# Substitution by substitution: a nanobody against PTS sugar transporter subunit IIB

Our target is PTS sugar transporter subunit IIB: MKRITLMCAGGMSSSLLETKVRAAIEKMGVECTVKAVGYSVMDRYFDKTDVFLLAPQVRYQLKRLEEVCNEKGIPIAAMNPIDYGRMNGEAILKQALSILNINENII

Our starting nanobody, numbered sequentially along the chain, is: QVQLVESGGGLVQAGGSLRLSCAASGISFIFNLMAWYRQDPGKQRALVARISRYGKTIYDDSVKGRFTISRDNAKNTVHLQMNSLKPEDTAVYYCNAFEYNTAENYWGQGTQVTVSS

The predicted pose of the binder on its target:
Amino acid sequence: MKRITLMCAGGMSSSLLETKVRAAIEKMGVECTVKAVGYSVMDRYFDKTDVFLLAPQVRYQLKRLEEVCNEKGIPIAAMNPIDYGRMNGEAILKQALSILNINENII
Amino acid sequence: QVQLVESGGGLVQAGGSLRLSCAASGISFIFNLMAWYRQDPGKQRALVARISRYGKTIYDDSVKGRFTISRDNAKNTVHLQMNSLKPEDTAVYYCNAFEYNTAENYWGQGTQVTVSS
Repeated sequence: MKRITLMCAGGMSSSLLETKVRAAIEKMGVECTVKAVGYSVMDRYFDKTDVFLLAPQVRYQLKRLEEVCNEKGIPIAAMNPIDYGRMNGEAILKQALSILNINENII
Repeated sequence: QVQLVESGGGLVQAGGSLRLSCAASGISFIFNLMAWYRQDPGKQRALVARISRYGKTIYDDSVKGRFTISRDNAKNTVHLQMNSLKPEDTAVYYCNAFEYNTAENYWGQGTQVTVSS
């Protein structure tokens, strides 16, 4: 069960995005969970996350967060801003799955 | 347009060494991951070694202690130092790079490594 954390600025857009990604998880039948969280509480999610995706509004934090995530072995990326703007849960999920897949141990 | 170009392959006797190099062009960013894969005739490509932009590495068990992956982010290059080569290391080796923000893979055209006994 892989855990996807969406890092958002907060508000109604975060709840909608989480709902769209969760619907894509169910549609594709993948063993993942998704949670959208604000930047202010992300420290609570380092031990609960297999991949972080940052919304465009918090992308400026990526460099700093990469240092922490690299130390902990957690991949982190920014969402495609077009996919975020369209609330394209399937595209956002596919990005997360590609990152998770390439970071799995391979023989 | 992004291009990955491998070099350094060839024929070597068992116990010998080769250094593979791969240069990326057509980009202004640093890949999250760079890797070497191998392909045997009739088989799918298999990971040999991978290195993150921060220097973390993963190796296939069959090459641990013999092969070393390294990268130079300023030049966008990745290298595979192949020591103590065995005939079973014979394959086409492919350079690979991956970018998290686009979820895109990039591949070179491959370089032949042949290890004779």

Every structure and every verdict on binding here is a prediction from a model of the interface, not a measurement.

## Trial 1: F98L and N105D

Relative to the incumbent, our best design so far, F98L with N105D greatly weakens the predicted association. Both substitutions are in CDR3. Binder F98 lies against S98, I99 and I102 on a target helix, while binder N105 only grazes I102. The variant has no reliable pose. Leucine may cover that greasy patch less fully than a ring does, but the new negative charge could also be responsible.

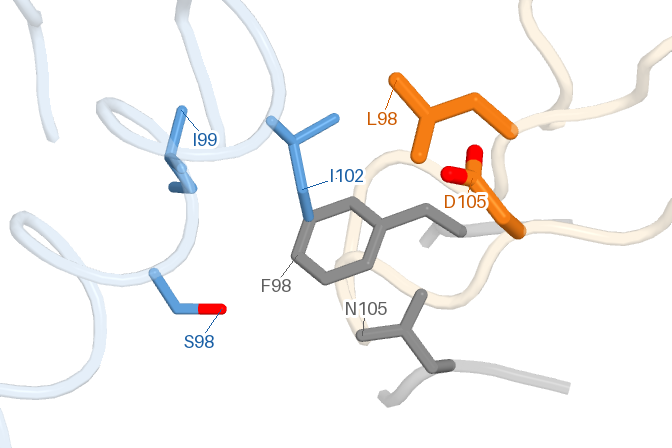
F98L and N105D beside target S98, I99 and I102, with old side chains in gray, new ones in orange and target residues in blue. In every panel, a dashed line is a polar contact in that particular model; the text counts only contacts that most of the models share.

## Trial 2: K56H and N96I

Following K56H and N96I, we expect the target to be bound far worse than by the incumbent. Binder K56, in CDR2, just brushes target G73, and binder N96, in CDR3, just brushes target I102. Yet the variant cannot be placed with confidence. Contacts this faint do not explain so large a loss.

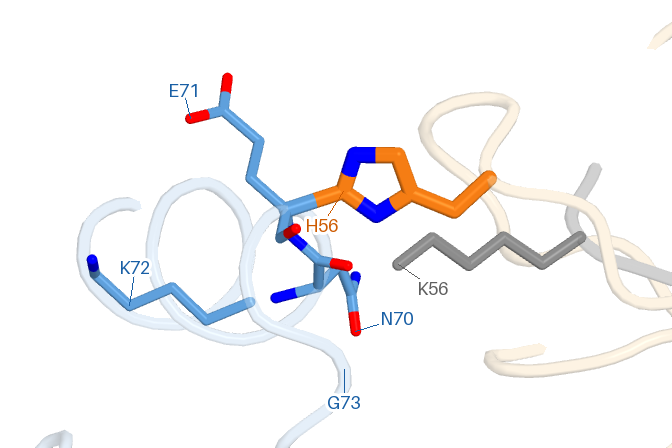
K56H near target N70, E71, K72 and G73.

## Trial 3: L33Q and N101M

Applied to this binder, L33Q and N101M are predicted to be highly detrimental to binding. In CDR1, L33 rests on target I102. In CDR3, N101 hydrogen-bonds to the backbone of target A78 and, through its own backbone, to target Q95. So we put a polar amide at a hydrophobic contact and remove one from a polar contact. Either mismatch could be why no convincing pose emerges.

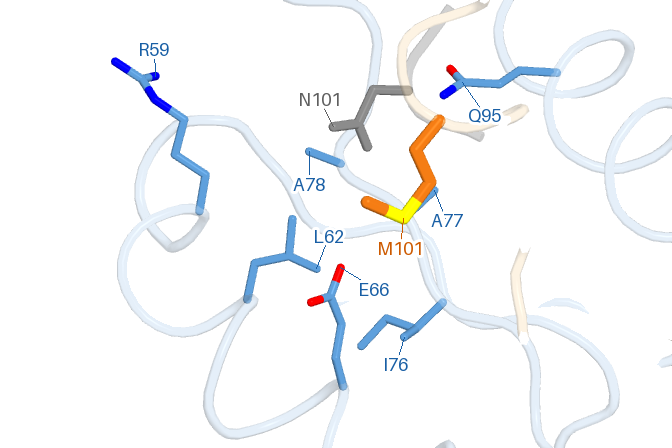
N101M with target residues including I76, A77, A78 and Q95.

## Trial 4: F29S and N105Q

For the variant with F29S and N105Q, the predicted verdict is an improved binder. Position 29, in CDR1, has no lasting contact with the target before or after, and binder Q105 skims target I102 just as the asparagine did. The contacts offer no explanation, and we cannot tell which substitution matters. We carry both forward in the new incumbent.

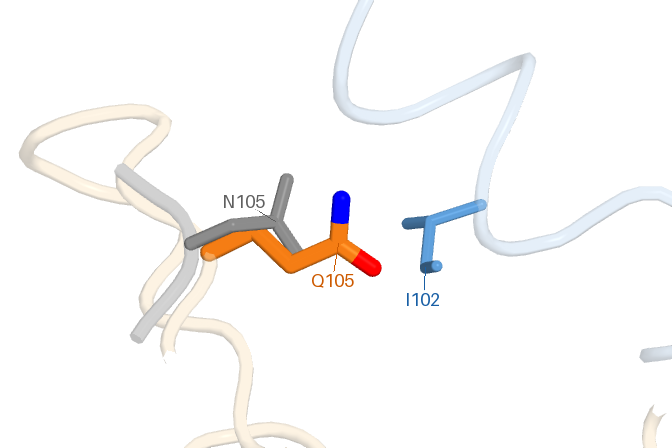
N105Q next to target I102.

## Trial 5: Y100E and A103S

Y100E with A103S: a far worse binder, by prediction. Consider how much binder Y100 does from its place in CDR3. It nestles against target P75, A77 and I99, hydrogen-bonds to target N103, and bonds through its backbone to target Q95. Binder A103 leans on that same Q95. The variant finds no dependable pose, plausibly because glutamate brings a charge onto a nonpolar surface, though serine may contribute.

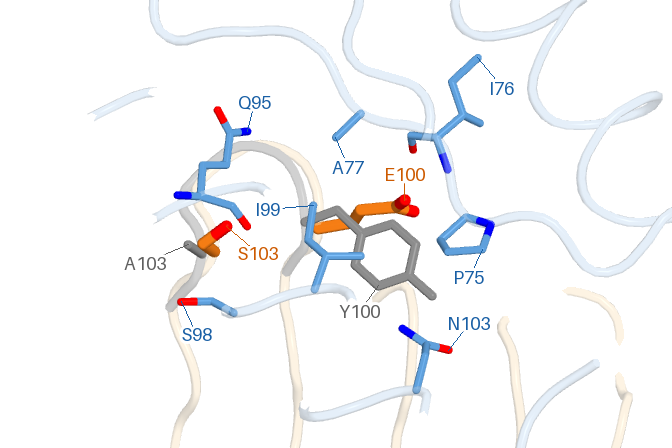
Y100E and A103S, overlaid on the earlier pose, near target P75, A77, Q95, I99 and N103.

## Trial 6: R50I and Y100M

Compared with the incumbent, R50I with Y100M sharply weakens the modelled association. Binder R50, in CDR2, hydrogen-bonds to the backbone of target I102, which an isoleucine side chain cannot do. Methionine keeps binder position 100 hydrophobic but gives up the ring and the hydroxyl. The pose becomes uncertain, and either loss could be the cause.

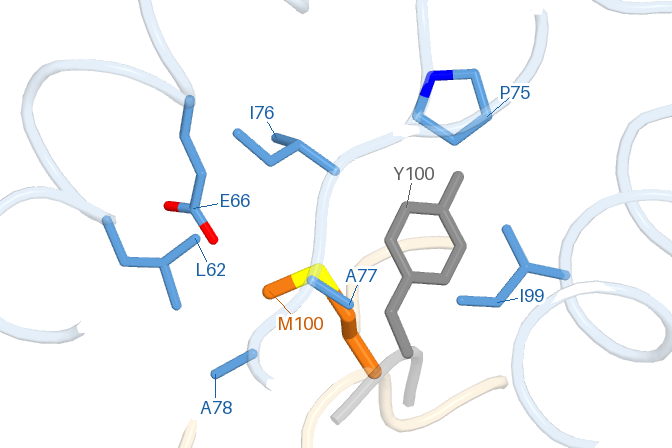
Y100M, overlaid on the earlier pose, near target P75, I76, A77 and I99.

## Trial 7: L33Y and Y100F

After L33Y and Y100F, the target is predicted to be held much less well than by the incumbent. Phenylalanine preserves the ring at binder position 100 but lacks the hydroxyl that presumably bonds to target N103. Meanwhile, tyrosine may crowd the spot where binder L33 meets target I102. With paired substitutions and no trustworthy pose, we cannot conclude that the hydroxyl is essential.

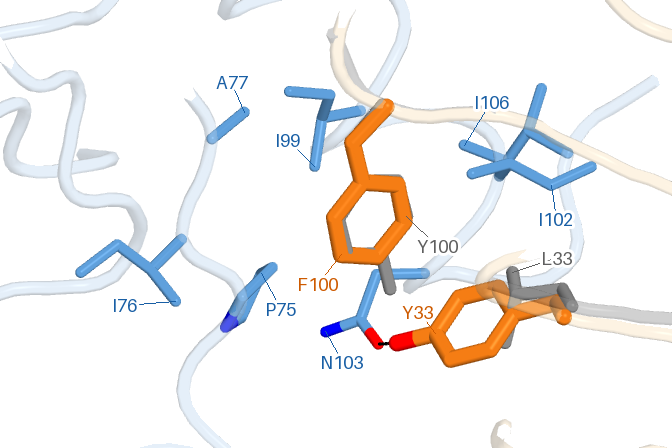
Y100F and L33Y with target residues including P75, A77, I99, I102 and N103.

## Trial 8: N32Q

On this binder, N32Q is predicted to be very harmful to binding. This CDR1 residue makes only glancing contact with target E66, whether it is asparagine or glutamine. The amide is the same, and the side chain is just one methylene longer. Perhaps the loop has little room here, but the contacts themselves do not show why.

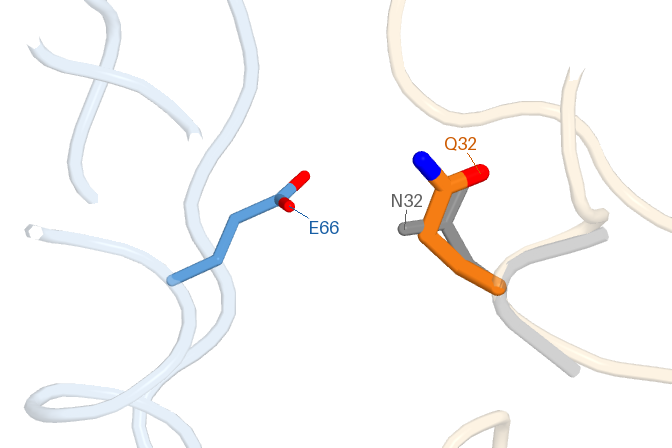
N32Q beside target E66.

## Trial 9: N32Y and Y100M

Now take N32Y with Y100M. The computed verdict is a severely impaired binder. We add a bulky ring where binder N32 grazed target E66, and remove the ring that lay on target P75, A77 and I99. No clear pose results. Both positions have already figured in losses, so either could be at fault.

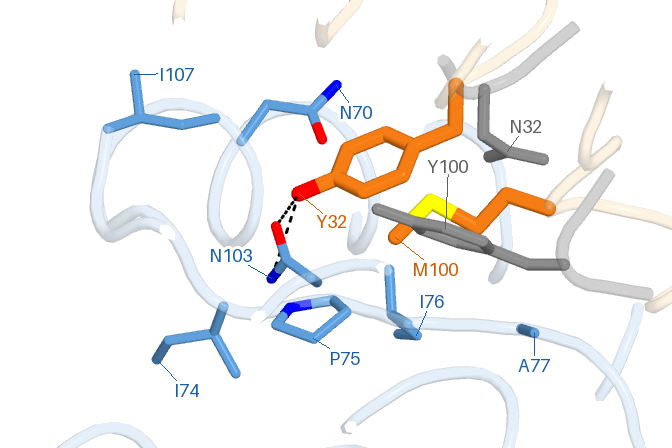
Y100M and N32Y with target residues including N70, P75, A77 and N103.

## Trial 10: F98Y and Q105F

F98Y with Q105F: a much poorer binder in the model. Tyrosine adds a hydroxyl to the binder ring that meets target S98, I99 and I102, and burying a hydroxyl without a partner is costly. Phenylalanine adds bulk where binder Q105 skimmed that same I102. Crowding is a reasonable guess, but we have no reliable pose in which to check it.

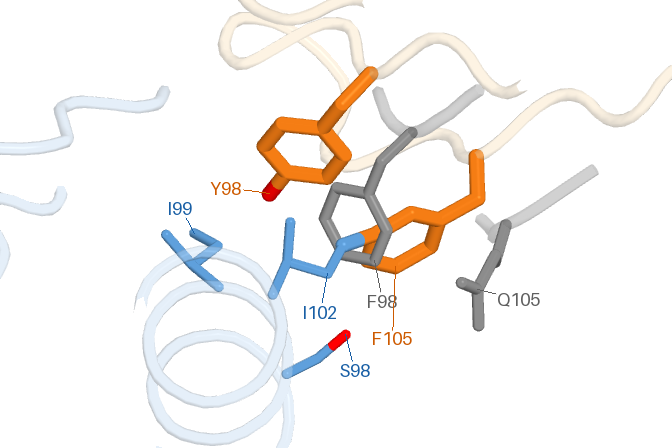
F98Y and Q105F beside target S98, I99 and I102.

## Trial 11: K56L

Relative to the incumbent, K56L weakens the predicted association. In the incumbent, this CDR2 lysine lightly touches target N70, and leucine does the same, so no lost contact explains the result. We might infer that a flexible, charged side chain suits this polar edge better than a branched hydrocarbon.

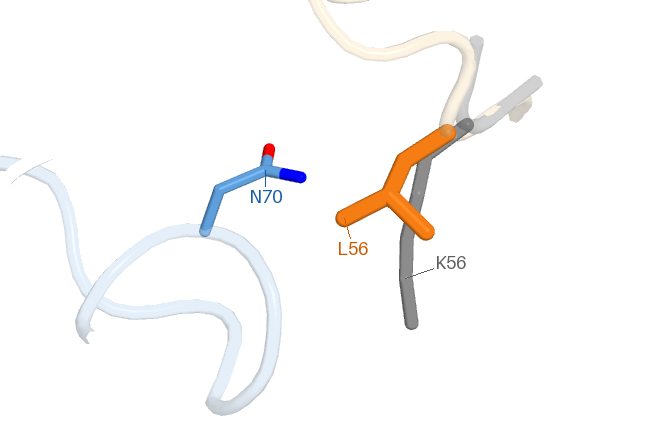
K56L next to target N70.

## Trial 12: R53K

Following R53K, we expect the target to be bound better than by the incumbent. Binder R53, in CDR2, forms a salt bridge with E66 on a target helix, and lysine keeps that bridge. Its compact charged tip may fit more comfortably than arginine's broad guanidinium group, although the contacts show no difference. K53 joins S29 and Q105 in the incumbent.

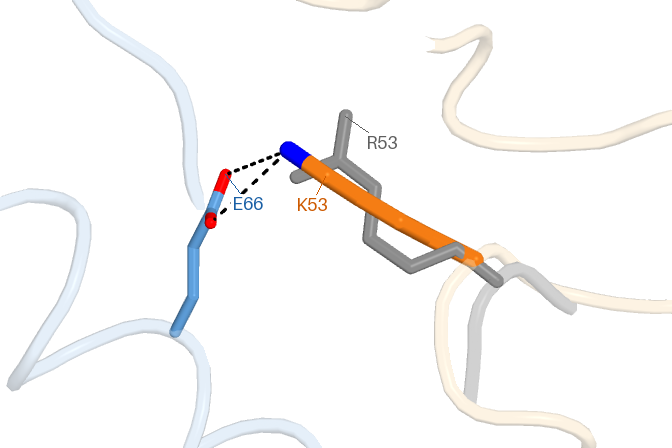
R53K beside target E66.

## Trial 13: I58L and Y100H

Applied together, I58L and Y100H are predicted to be strongly detrimental to binding. Binder I58, in CDR2, sits against target I106, and leucine branches differently. Histidine offers a smaller, more polar ring than binder Y100, and may be unable to cover target P75, A77 and I99 while reaching target N103. The variant's placement is uncertain, and the two effects cannot be separated.

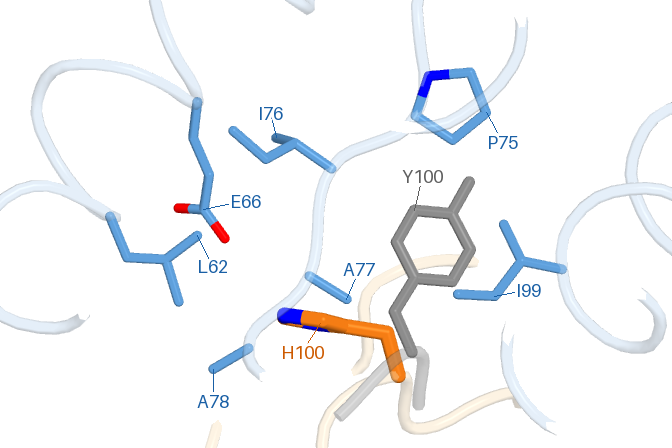
Y100H, overlaid on the earlier pose, near target P75, I76, A77 and I99.

## Trial 14: F98N and Y100T

For F98N with Y100T, the predicted verdict is a badly impaired binder. Together, these CDR3 rings cover target P75, A77, S98, I99 and I102. Both become small polar side chains, and the model settles on no convincing pose. The likely reason is that little is left to bury this mostly hydrophobic surface.

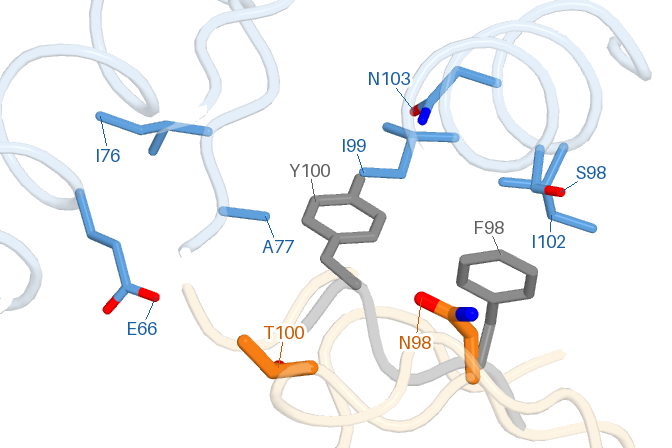
Y100T and F98N, overlaid on the earlier pose, near target A77, S98, I99, I102 and N103.

## Trial 15: Y59M and F98S

Y59M with F98S: predicted to be a far weaker binder. Binder Y59, in CDR2, has no persistent target contact, whereas binder F98 covers target S98, I99 and I102. Serine is probably too small and polar for that job, which would explain the lack of a clear pose. Still, Y59M could act indirectly through the nanobody's own structure.

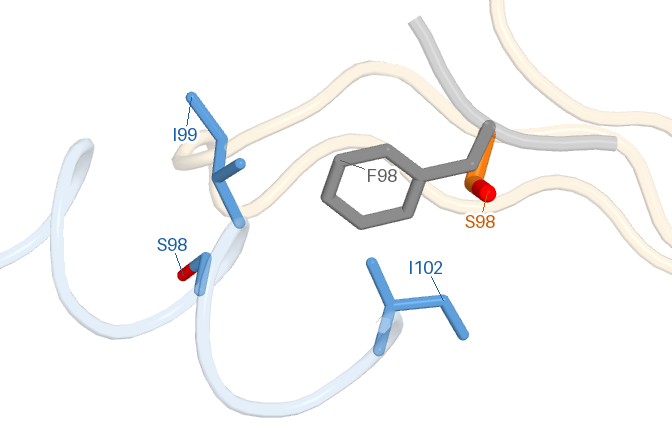
F98S, overlaid on the earlier pose, beside target S98, I99 and I102.

## Trial 16: L33V and A103N

Against the incumbent, L33V with A103N greatly weakens the computed association. Valine is still hydrophobic, but it is shorter than binder L33 and may fall short of target I102. Asparagine puts a larger, polar group where binder A103 rests on target Q95. Without a dependable pose, we can only suspect that side-chain size matters at one or both sites.

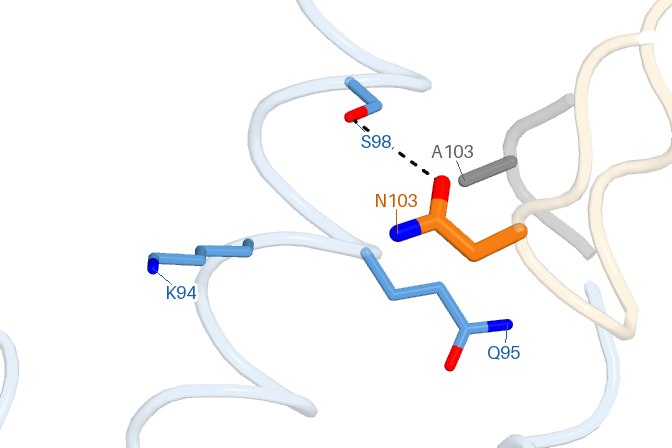
A103N near target K94, Q95 and S98.

## Trial 17: R50N and A103Y

With R50N and A103Y, the target is expected to be bound far worse than by the incumbent. Asparagine can donate a hydrogen bond, but it may not span the distance that binder R50 does to the backbone of target I102. Tyrosine needs much more room against target Q95 than binder A103 does. Either could explain why the variant cannot be reliably placed.

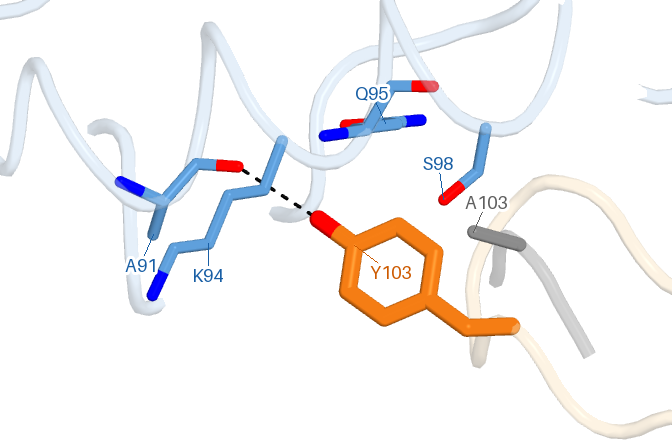
A103Y near target A91, K94, Q95 and S98.

## Trial 18: Y54K

Applied to this binder, Y54K is predicted to be highly damaging to binding. In CDR2, Y54 hydrogen-bonds to target E66 and lies along target E66, E67 and N70. With lysine, the binder adopts a different pose, that bond is gone, and the side chain meets target N70 and E71. Even among glutamates, a positive charge apparently cannot replace the flat ring and its hydroxyl.

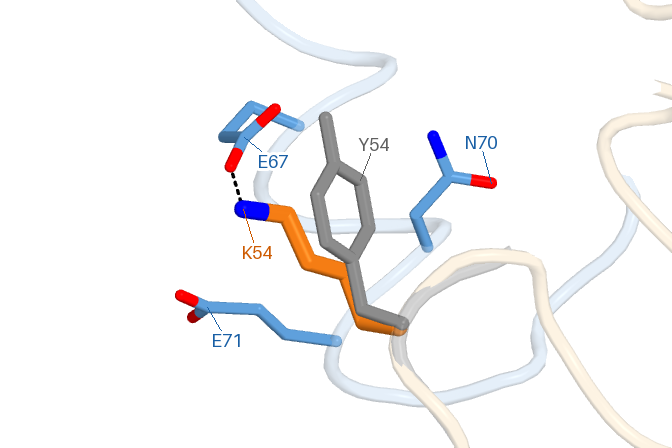
Y54K, with the old binder overlaid on the new pose, near target E67, N70 and E71.

## Trial 19: N32S and S52T

For N32S with S52T, the predicted verdict is an improved binder. In CDR1, S32 gives up the faint contact with target E66. In CDR2, T52 hydrogen-bonds to target N70, which serine only brushed. Other contacts appear too: binder K56 now lies against target N70 and bonds to the backbone of target E71, and framework L47 meets target N105.

Threonine's methyl group may orient its hydroxyl, or the smaller S32 may let the loops settle closer. We cannot divide the credit, and we keep both.

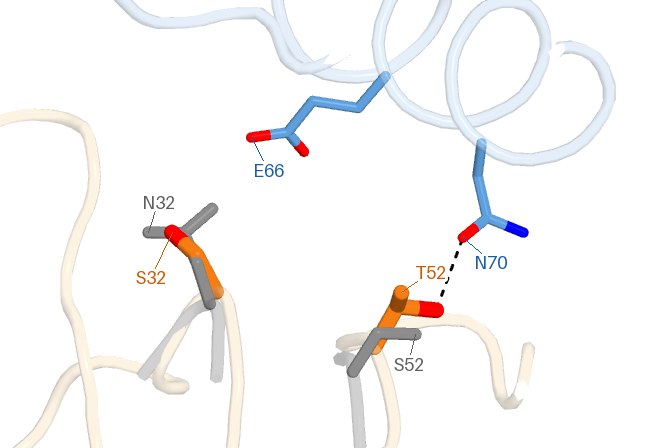
S52T and N32S beside target E66 and N70.

## What this target wants from a binder

Our best design carries F29S, N32S, S52T, R53K and N105Q. It is predicted to bind far better than the start, and its interface is modelled with confidence.

Its sequence is: QVQLVESGGGLVQAGGSLRLSCAASGISSIFSLMAWYRQDPGKQRALVARITKYGKTIYDDSVKGRFTISRDNAKNTVHLQMNSLKPEDTAVYYCNAFEYNTAEQYWGQGTQVTVSS

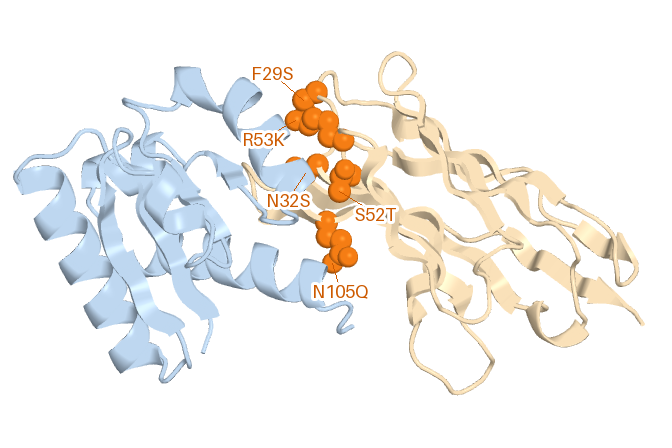
The whole final complex, with the target in pale blue, the binder in pale orange and the side chains that differ from the start as orange spheres.

On the target's hydrophobic patch, the predictions favor aromatic rings at binder F98 and Y100, with binder L33 against target I102. Around that core, they favor a long donor at binder R50 and an amide at binder N101, both bonding to target backbone, and a small binder A103 against target Q95. These positions were only ever changed in paired substitutions, so their individual importance is inferred. Framework Y37 and L47 extend the interface to target I107 and N105.

Along the polar target helix from E66 to E71, the predictions favor a CDR2 with threonine at 52, lysine at 53 for the salt bridge, tyrosine at 54 and lysine at 56. Single substitutions support the last three.

What should we avoid? The predictions argue against shrinking the core rings or making them more polar, shortening binder R50, resizing binder L33, enlarging binder positions 32 or 103, and trading binder Y54 for lysine. They favor leaving the core intact and making mostly modest substitutions around its rim.